Student: The target is a KOW domain-containing protein from Eubacteriales.

Target sequence: MCSHVSDLVISLAGRDRDEVMLVVREEENFLWLANGKLRRAEKPKRKKRRHTTFVAHCDERTREKLLTTGRLTNSDIRKALSIWAGENQNTDQERESEHG

Starting nanobody: QVQLVESGGGLVQPGGSLRLSCVASGFTSSNPKIDIIGWFRQAPGKEREGLSRIIITGGVATSYSDSVKGRFTISRDNAKNTVYLQMNSLKPEDTAVYYCARALLTGPERAKYSYWGQGTQVTVSS

Predicted complex (target, then binder):
């Protein structure tokens, strides 16, 4: 599956190997990736498409903001990744940890 | 829980081939978001080295270290819950204990390989 701007991908090589990141910009054979932490939005990492693979589409609000404004903040990217990570937690019916 | 068992190691001459198997069992609960099975090796006195990975995201992707690219091939048989490492053109420097390991990602951070097999010895010698 081909990855596009706003998609979540996993890196297959380099120091970012096995890390999920958001595509903030795309080229024919390259993607620009950020995670809002070490790979910040203002300095995304350029990687060959073949060194990534598609994981998921991000949430619609984040996708729409990126496509209409052309930018996301680091907080936006971290939130998008957190939303993706949380989707299966609800379906897994895992008990929420509480201190009571 | 998750268990991994390697097999297929042995003694082989330089230039020979071996196929290693990694049988995974025990993981039947809600799936992680990403499932990674990798092959590693460790020779006496050396650091453990990652060789190849198969990454299951909904699709399937593979990657290889430069030291084995072109000689080793990772593959998967879903019906048998088995991942293979086909090793061709073996050299004495490939002599090591080979391990399969599994990382189950529940979030965006790089997951650690938390599940390891016992290892299988591969010896390449005349």
């Amino acid at each position: 599956m081909c990855s596009h701007v706003s998609d979540l991908v996993i890196s297959l090589a380099g120091r970012d190997r096995d890390e999920v990141m958001l595509v903030v910009r795309e080229e024919e054979n390259f993607l620009w990736l950020a995670n809002g932490k070490l790979r910040r939005a203002e300095k995304p990492k350029r990687k060959k498409r073949r060194h990534t693979t598609f994981v998921a589409h991000c949430d619609e609000r984040t996708r729409e903001k990126l496509l209409t404004t052309g930018r996301l903040t680091n907080s936006d990217i971290r939130k998008a990744l957190s939303i993706w990570a949380g989707e299966n937690q609800n379906t897994d019916q895992e008990r929420e940890s509480e201190h009571g | 829980q998750v268990q991994l068992v390697e097999s297929g190691g042995g003694l082989v001459q330089p230039g020979g081939s071996l196929r290693l198997s990694c049988v995974a069992s025990g993981f039947t609960s809600s799936n992680p978001k990403i499932d990674i099975i990798g092959w590693f090796r460790q020779a006496p006195g050396k650091e453990r080295e990652g060789l190849s990975r198969i990454i299951i995201t909904g699709g399937v992707a593979t990657s290889y270290s430069d030291s084995v690219k072109g000689r080793f091939t990772i593959s998967r048989d879903n019906a048998k819950n088995t991942v293979y490492l086909q090793m061709n053109s073996l050299k004495p420097e490939d002599t090591a204990v080979y391990y399969c390991a599994r990382a189950l990602l529940t979030g965006p951070e790089r997951a650690k390989y938390s599940y390891w097999g016992q290892g299988t010895q591969v010896t390449v010698s005349s």

Tutor: The structures and binding outcomes here are all predictions, with no measurements behind them.

Student: Before I order R53I, is it predicted to hurt binding?

Tutor: Yes, predicted binding suffers badly. Arg53 in CDR2 forms a salt bridge with target Asp18 and lies against target Arg17 despite their like charges. Isoleucine cannot pair with the acid, which may explain why no reliable binding mode emerges.

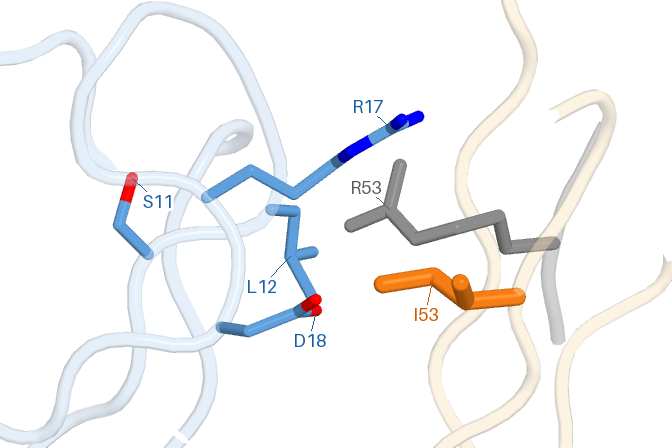
R53I near target Arg17 and Asp18, with the old side chain gray, the new one orange and target residues blue. In every panel, a dashed line is a polar contact in that particular model; the text follows the consensus of the predictions, so the two can differ.

Student: Would S30P+P32V+G59D be expected to raise or lower binding?

Tutor: Raise it, most likely, so this becomes the working design. Pro30 and Asp59 newly graze target Asp92 and Met1 respectively, while position 32 stops brushing target Asn88. Such faint contacts don't explain the gain.

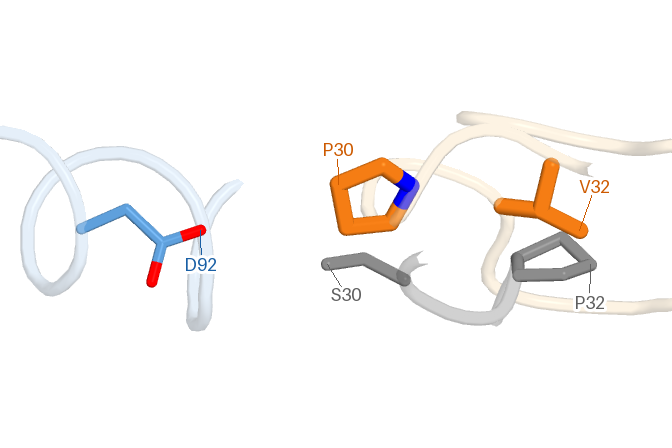
S30P+P32V with target Asp92.

Student: Suppose someone swaps in R110S+Y113T. Is that an upgrade?

Tutor: No, a large predicted downgrade. In CDR3, Arg110 hydrogen-bonds to the backbone of target Arg15 and Arg17, and Tyr113 to target Asp18. The shorter replacements probably cannot reach that loop, and the nanobody's placement becomes uncertain.

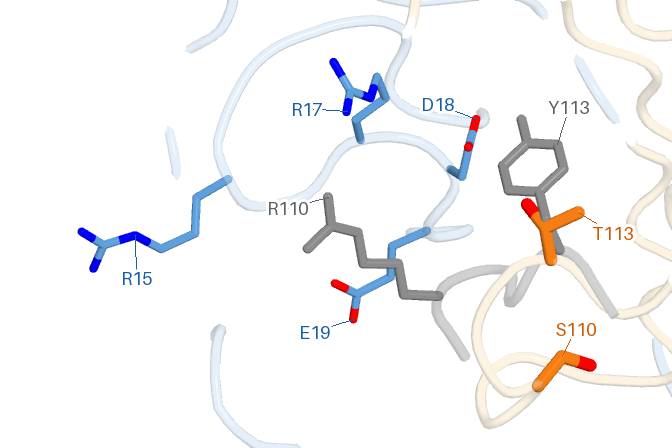
R110S+Y113T with target Arg15, Arg17 and Asp18.

Student: Does I34V+R53S+Y113Q hurt modelled binding?

Tutor: Yes, severely in the prediction, leaving no convincing complex. Ile34 in CDR1 nestles against target Ile10, Val55 and Trp84, while Arg53 and Tyr113 hold target Asp18. Hydrophobic and polar contacts change together, so blame can't be assigned.

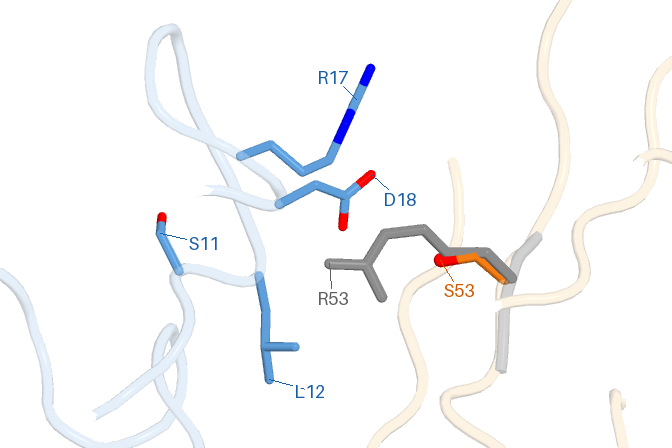
R53S with target Arg17 and Asp18.

Student: Relative to the working design, would T62D be expected to raise or lower binding?

Tutor: Lower it, most likely. Either residue at this CDR2 position only skims target Leu12, so the contacts offer no explanation.

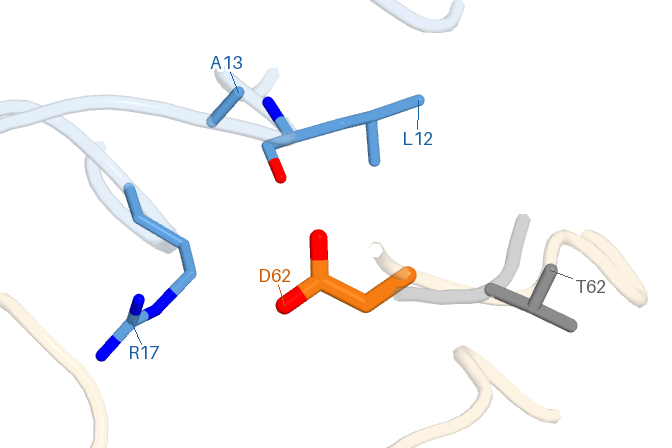
T62D with target Leu12, Ala13 and Arg17.

Student: Would Y113N alone be an upgrade?

Tutor: No, a steep predicted downgrade, with no dependable docking. Asparagine can donate hydrogen bonds, but is probably too short to replace the one from tyrosine's hydroxyl to target Asp18.

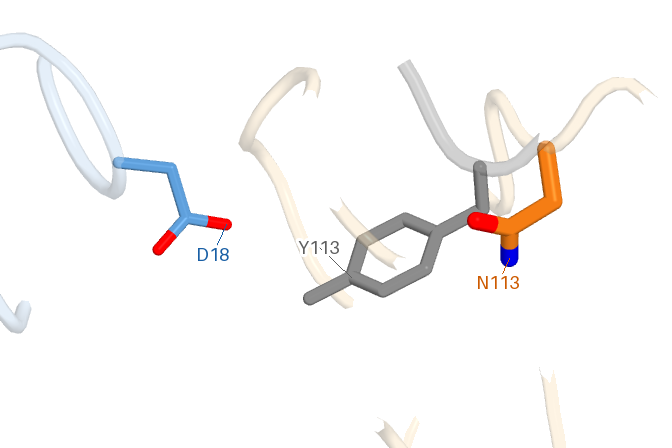
Y113N with target Asp18.

Student: Before I order I56T+L105M, does computed binding suffer?

Tutor: No, it is predicted to improve, and both swaps join the working design. In CDR3, Leu105 only grazes target Asp18, whereas Met105 rests on target Ile10; Pro108 also gains packing against target Val20. Position 56 makes no lasting contact either way. Flexible methionine may fit the hydrophobic patch better, though its effect isn't isolated.

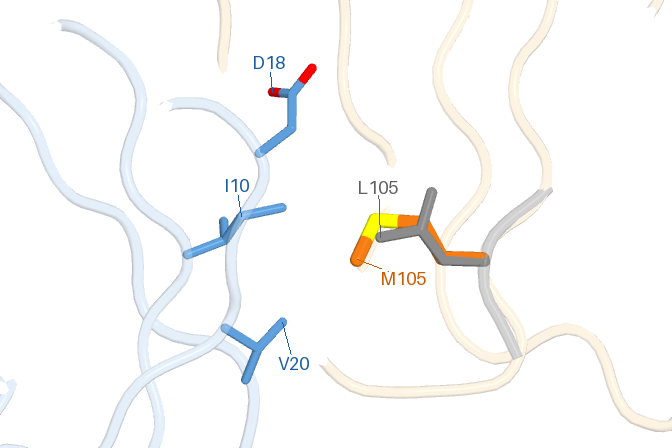
L105M with target Ile10, Asp18 and Val20.

Student: Is T57A predicted to raise or lower binding?

Tutor: Neither, most likely, so Thr57 stays. Its hydrogen bond to the backbone of target Phe54 gives way to alanine packing against target Val55. New backbone bonds, from Gly58 to both those residues and from Asp59 to target Phe54, plausibly compensate.

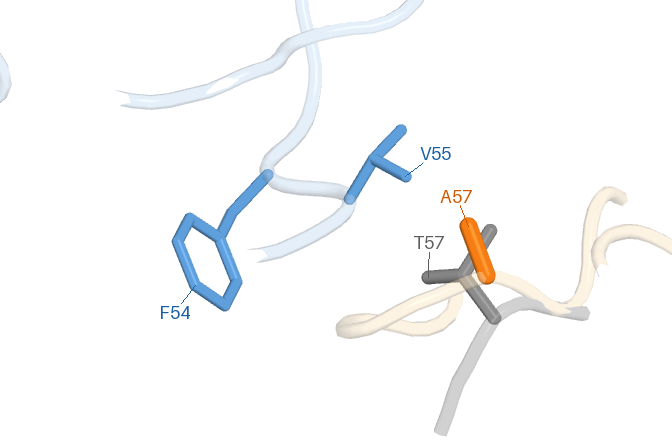
T57A with target Phe54 and Val55.

Student: Is K33Y+M105N+E109W an upgrade?

Tutor: No, a major predicted downgrade, without a credible bound arrangement. Lys33 bonds to the backbone of target Trp84 and Glu87, Met105 covers target Ile10, and Glu109 forms a salt bridge with target Lys37. Losing either charge or the hydrophobic contact could contribute.

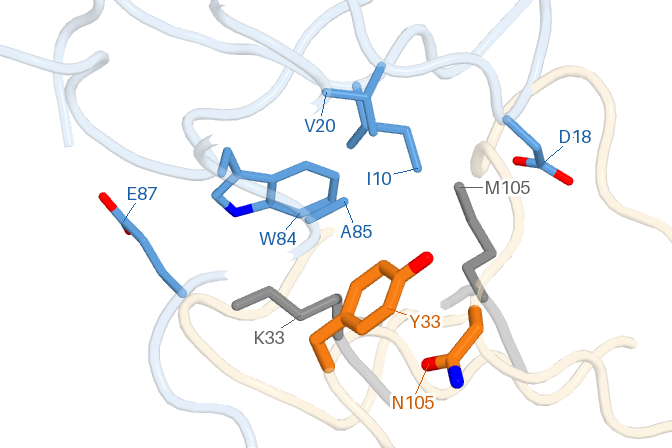
K33Y+M105N with target Ile10, Trp84 and Glu87.

Student: Does I55R+R110P hurt?

Tutor: Yes, predicted binding falls sharply, and no clear pose remains. Arginine brings charge to where Ile55 meets the nonpolar target Ile10, while proline cannot supply Arg110's hydrogen bonds to the target backbone. Either could be costly.

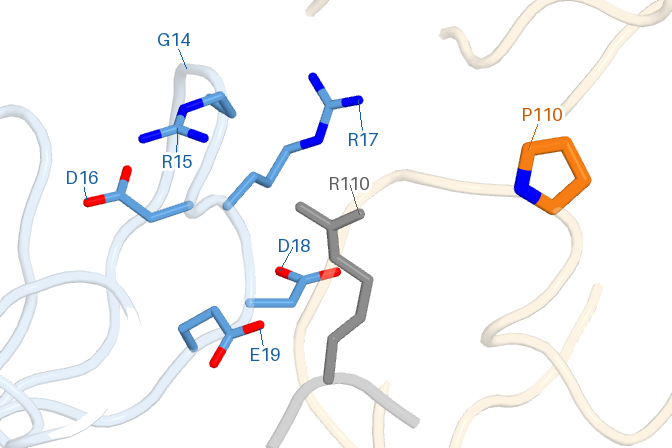
R110P with target Arg15, Arg17 and Asp18.

Student: Which way would D59P+G107Y+E109A move predicted binding?

Tutor: Far down, most likely, with the complex left unresolved. Asp59 merely brushes target Met1, but alanine removes Glu109's pairing with target Lys37, and tyrosine may crowd target Trp84 and Ala85, which Gly107 just reaches. Their effects can't be separated.

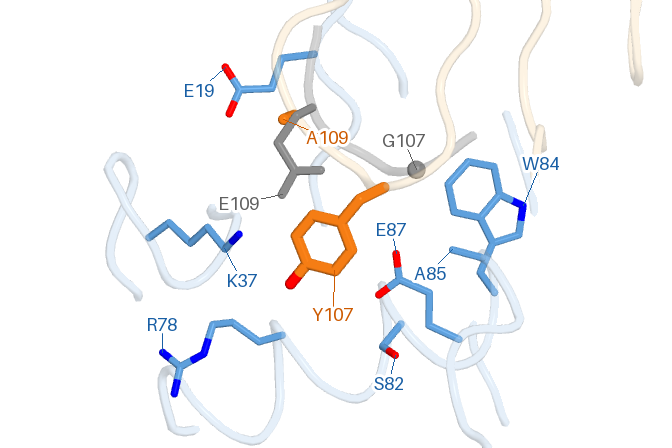
G107Y+E109A with target Lys37, Trp84 and Ala85.

Student: Suppose someone swaps in I34S+I55W. An upgrade?

Tutor: No, a large computed downgrade. Ser34 loses isoleucine's contacts with target Ile10, Val55 and Trp84. Trp55 keeps target Ile10 and adds target Leu12 and Asp18, yet Arg53 and Thr57 lose hydrogen bonds to the target backbone. Extra bulk apparently doesn't repay those losses.

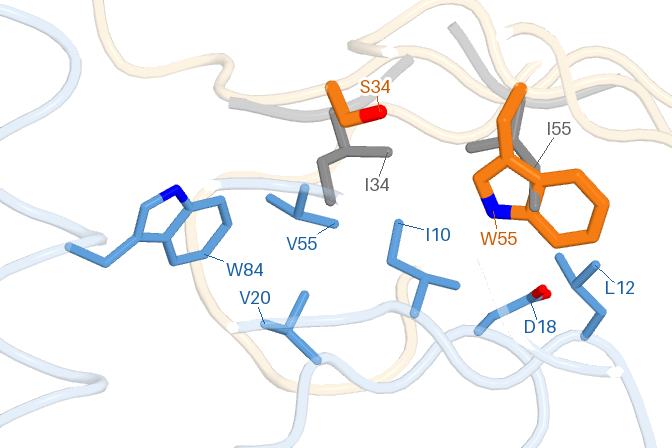
I34S+I55W with target Ile10, Leu12, Val55 and Trp84.

Student: Before I order N31R+P108V+Y113F, does it hurt?

Tutor: Yes, modelled binding suffers greatly. Val108 still meets target Leu81 and Trp84 but loses proline's packing and backbone bond with target Val20. Met105 leaves target Ile10, and Glu109's salt bridge breaks, suggesting that CDR3 shifts. Position 31 stops grazing target Gln89, while position 113 only brushes target Asp18 both before and after.

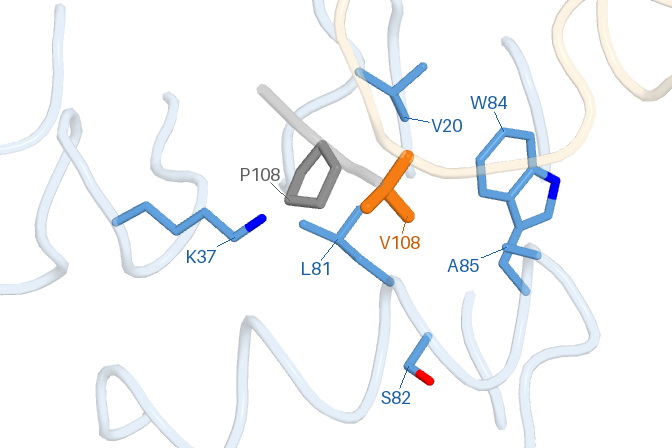
P108V with target Val20, Leu81 and Trp84.

Student: Would T57G be expected to raise or lower binding?

Tutor: Raise it, most likely, and it enters the working design. Gly57 gives up threonine's bond to target Phe54 and only skims target Val55 and Gln89, while Ile34 leaves target Ile10. In exchange, Asp59 gains packing and a backbone bond with target Phe54, and Arg110's backbone bonds to target Glu19. Since alanine here is neutral, glycine's extra flexibility may be what helps CDR2 settle.

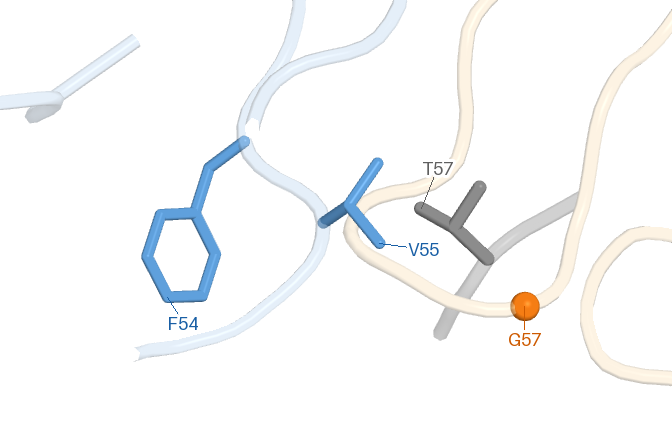
T57G with target Phe54 and Val55.

Student: Would I34F+I36R+P108N be an upgrade?

Tutor: No, a severe predicted downgrade, with no trustworthy placement. Ile34 fits against target Val55 and Trp84, Ile36 against target Asp18, and Pro108 against target Val20, Leu81 and Trp84. Bulkier or more polar replacements may spoil those fits, even though arginine could in principle pair with the acid.

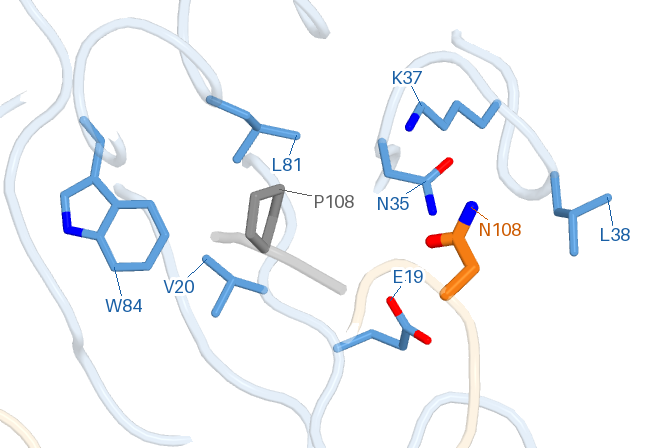
P108N with target Val20, Leu81 and Trp84.

Student: Is P108R by itself expected to hurt binding?

Tutor: Yes, heavily, by prediction. Arg108 keeps target Leu81 and gains a salt bridge with target Glu87 and a bond to target Arg78's backbone, but abandons target Val20 and Trp84. Met105's packing and Glu109's salt bridge also disappear. Proline's rigid, nonpolar ring probably both fills this site and shapes CDR3.

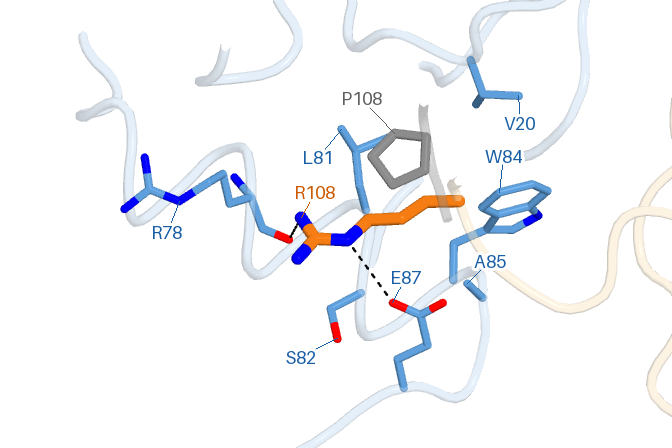
P108R with target Val20, Arg78, Leu81 and Glu87.

Student: Is G58A predicted to raise or lower binding?

Tutor: Lower it, most likely. Ala58 presses on target Phe54, which glycine only grazes, but Asp59 loses its hold there and Ala61 leaves target Leu12. Ile34 regains target Ile10 and Ala111 engages target Asp18, seemingly too little to offset the disturbed CDR2.

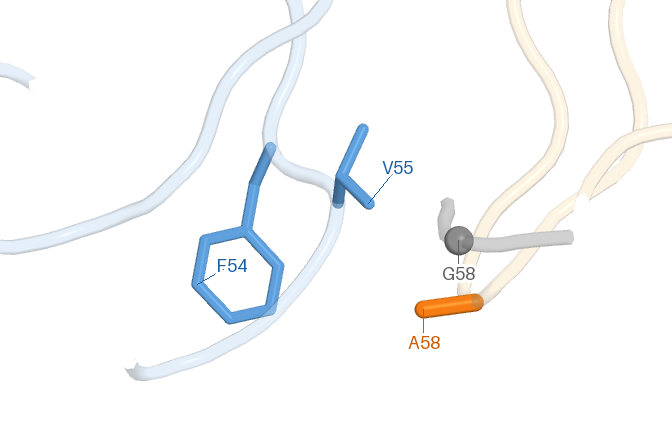
G58A with target Phe54 and Val55.

Student: Is G57T+R110W an upgrade?

Tutor: No, a large expected downgrade. Trp110 loses arginine's hydrogen bonds and only skims target Arg17, Asp18 and Glu19. Thr57 recovers its bond to target Phe54 as Asp59 lets go. Added contacts from Ile34, Arg53 and Ala111 don't rescue the design.

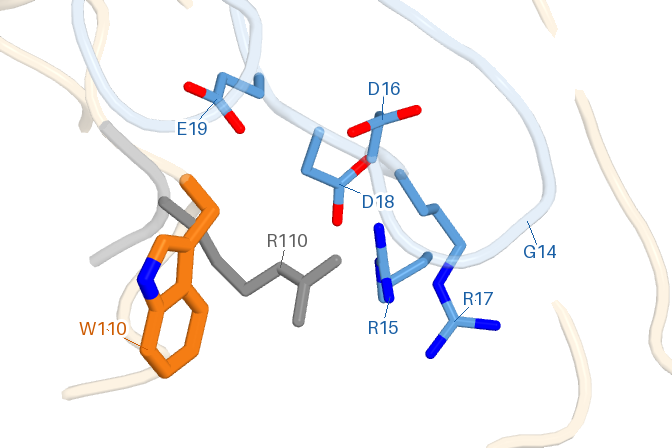
R110W with target Arg15, Arg17, Asp18 and Glu19.

Student: Before I order R110L, does it hurt?

Tutor: Yes, predicted binding drops steeply. Leucine still lies against target Asp18, but the hydrogen bonds to target Arg15, Arg17 and Glu19 vanish. This lone swap suggests that packing cannot replace arginine's long reach and hydrogen-bond donors.

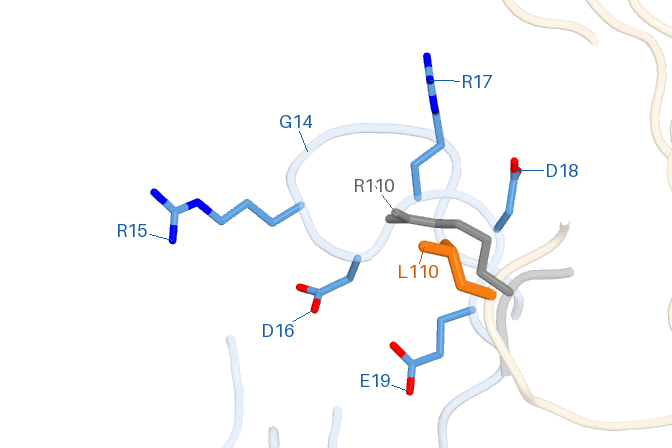
R110L with target Arg15, Arg17, Asp18 and Glu19.

Student: Which design is best overall?

Tutor: The one carrying S30P+P32V+I56T+T57G+G59D+L105M, predicted to bind far better than the start, with a confidently modelled interface.

Final sequence: QVQLVESGGGLVQPGGSLRLSCVASGFTSPNVKIDIIGWFRQAPGKEREGLSRIITGGDVATSYSDSVKGRFTISRDNAKNTVYLQMNSLKPEDTAVYYCARALMTGPERAKYSYWGQGTQVTVSS

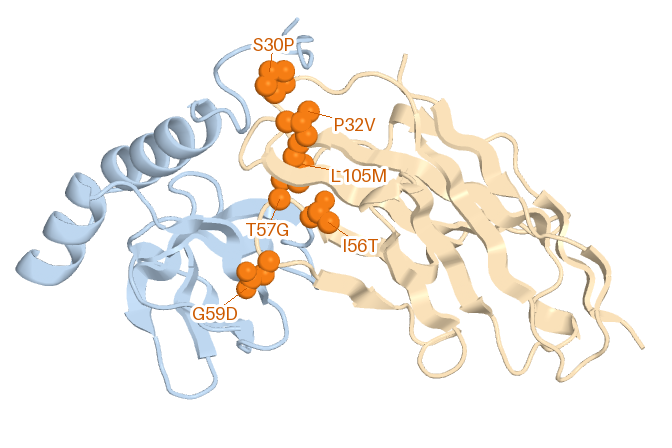
The final complex, with the target pale blue, the binder pale orange and the changed side chains as orange spheres.

Student: What does this target want from a binder?

Tutor: The predictions favor long, charged partners at its polar sites: Arg53 for target Asp18, and Arg110 for the backbone of target Arg15 and Arg17. Tyr113 is also worth keeping, although its contact fades. Glu109 suits target Lys37, and Lys33 the backbone around target Trp84, though neither is changed alone.

For the hydrophobic surface, they favor Pro108 against target Val20, Leu81 and Trp84. Combined swaps also support Ile34 against target Val55 and Trp84, and Met105 on target Ile10. Glycines at binder positions 57 and 58 appear to let Asp59 pair its backbone with target Phe54.

They argue against nonpolar replacements for Arg53 or Arg110, a short residue at 113, aspartate at 62, and trading Pro108 or Gly58 for new contacts that displace the existing ones.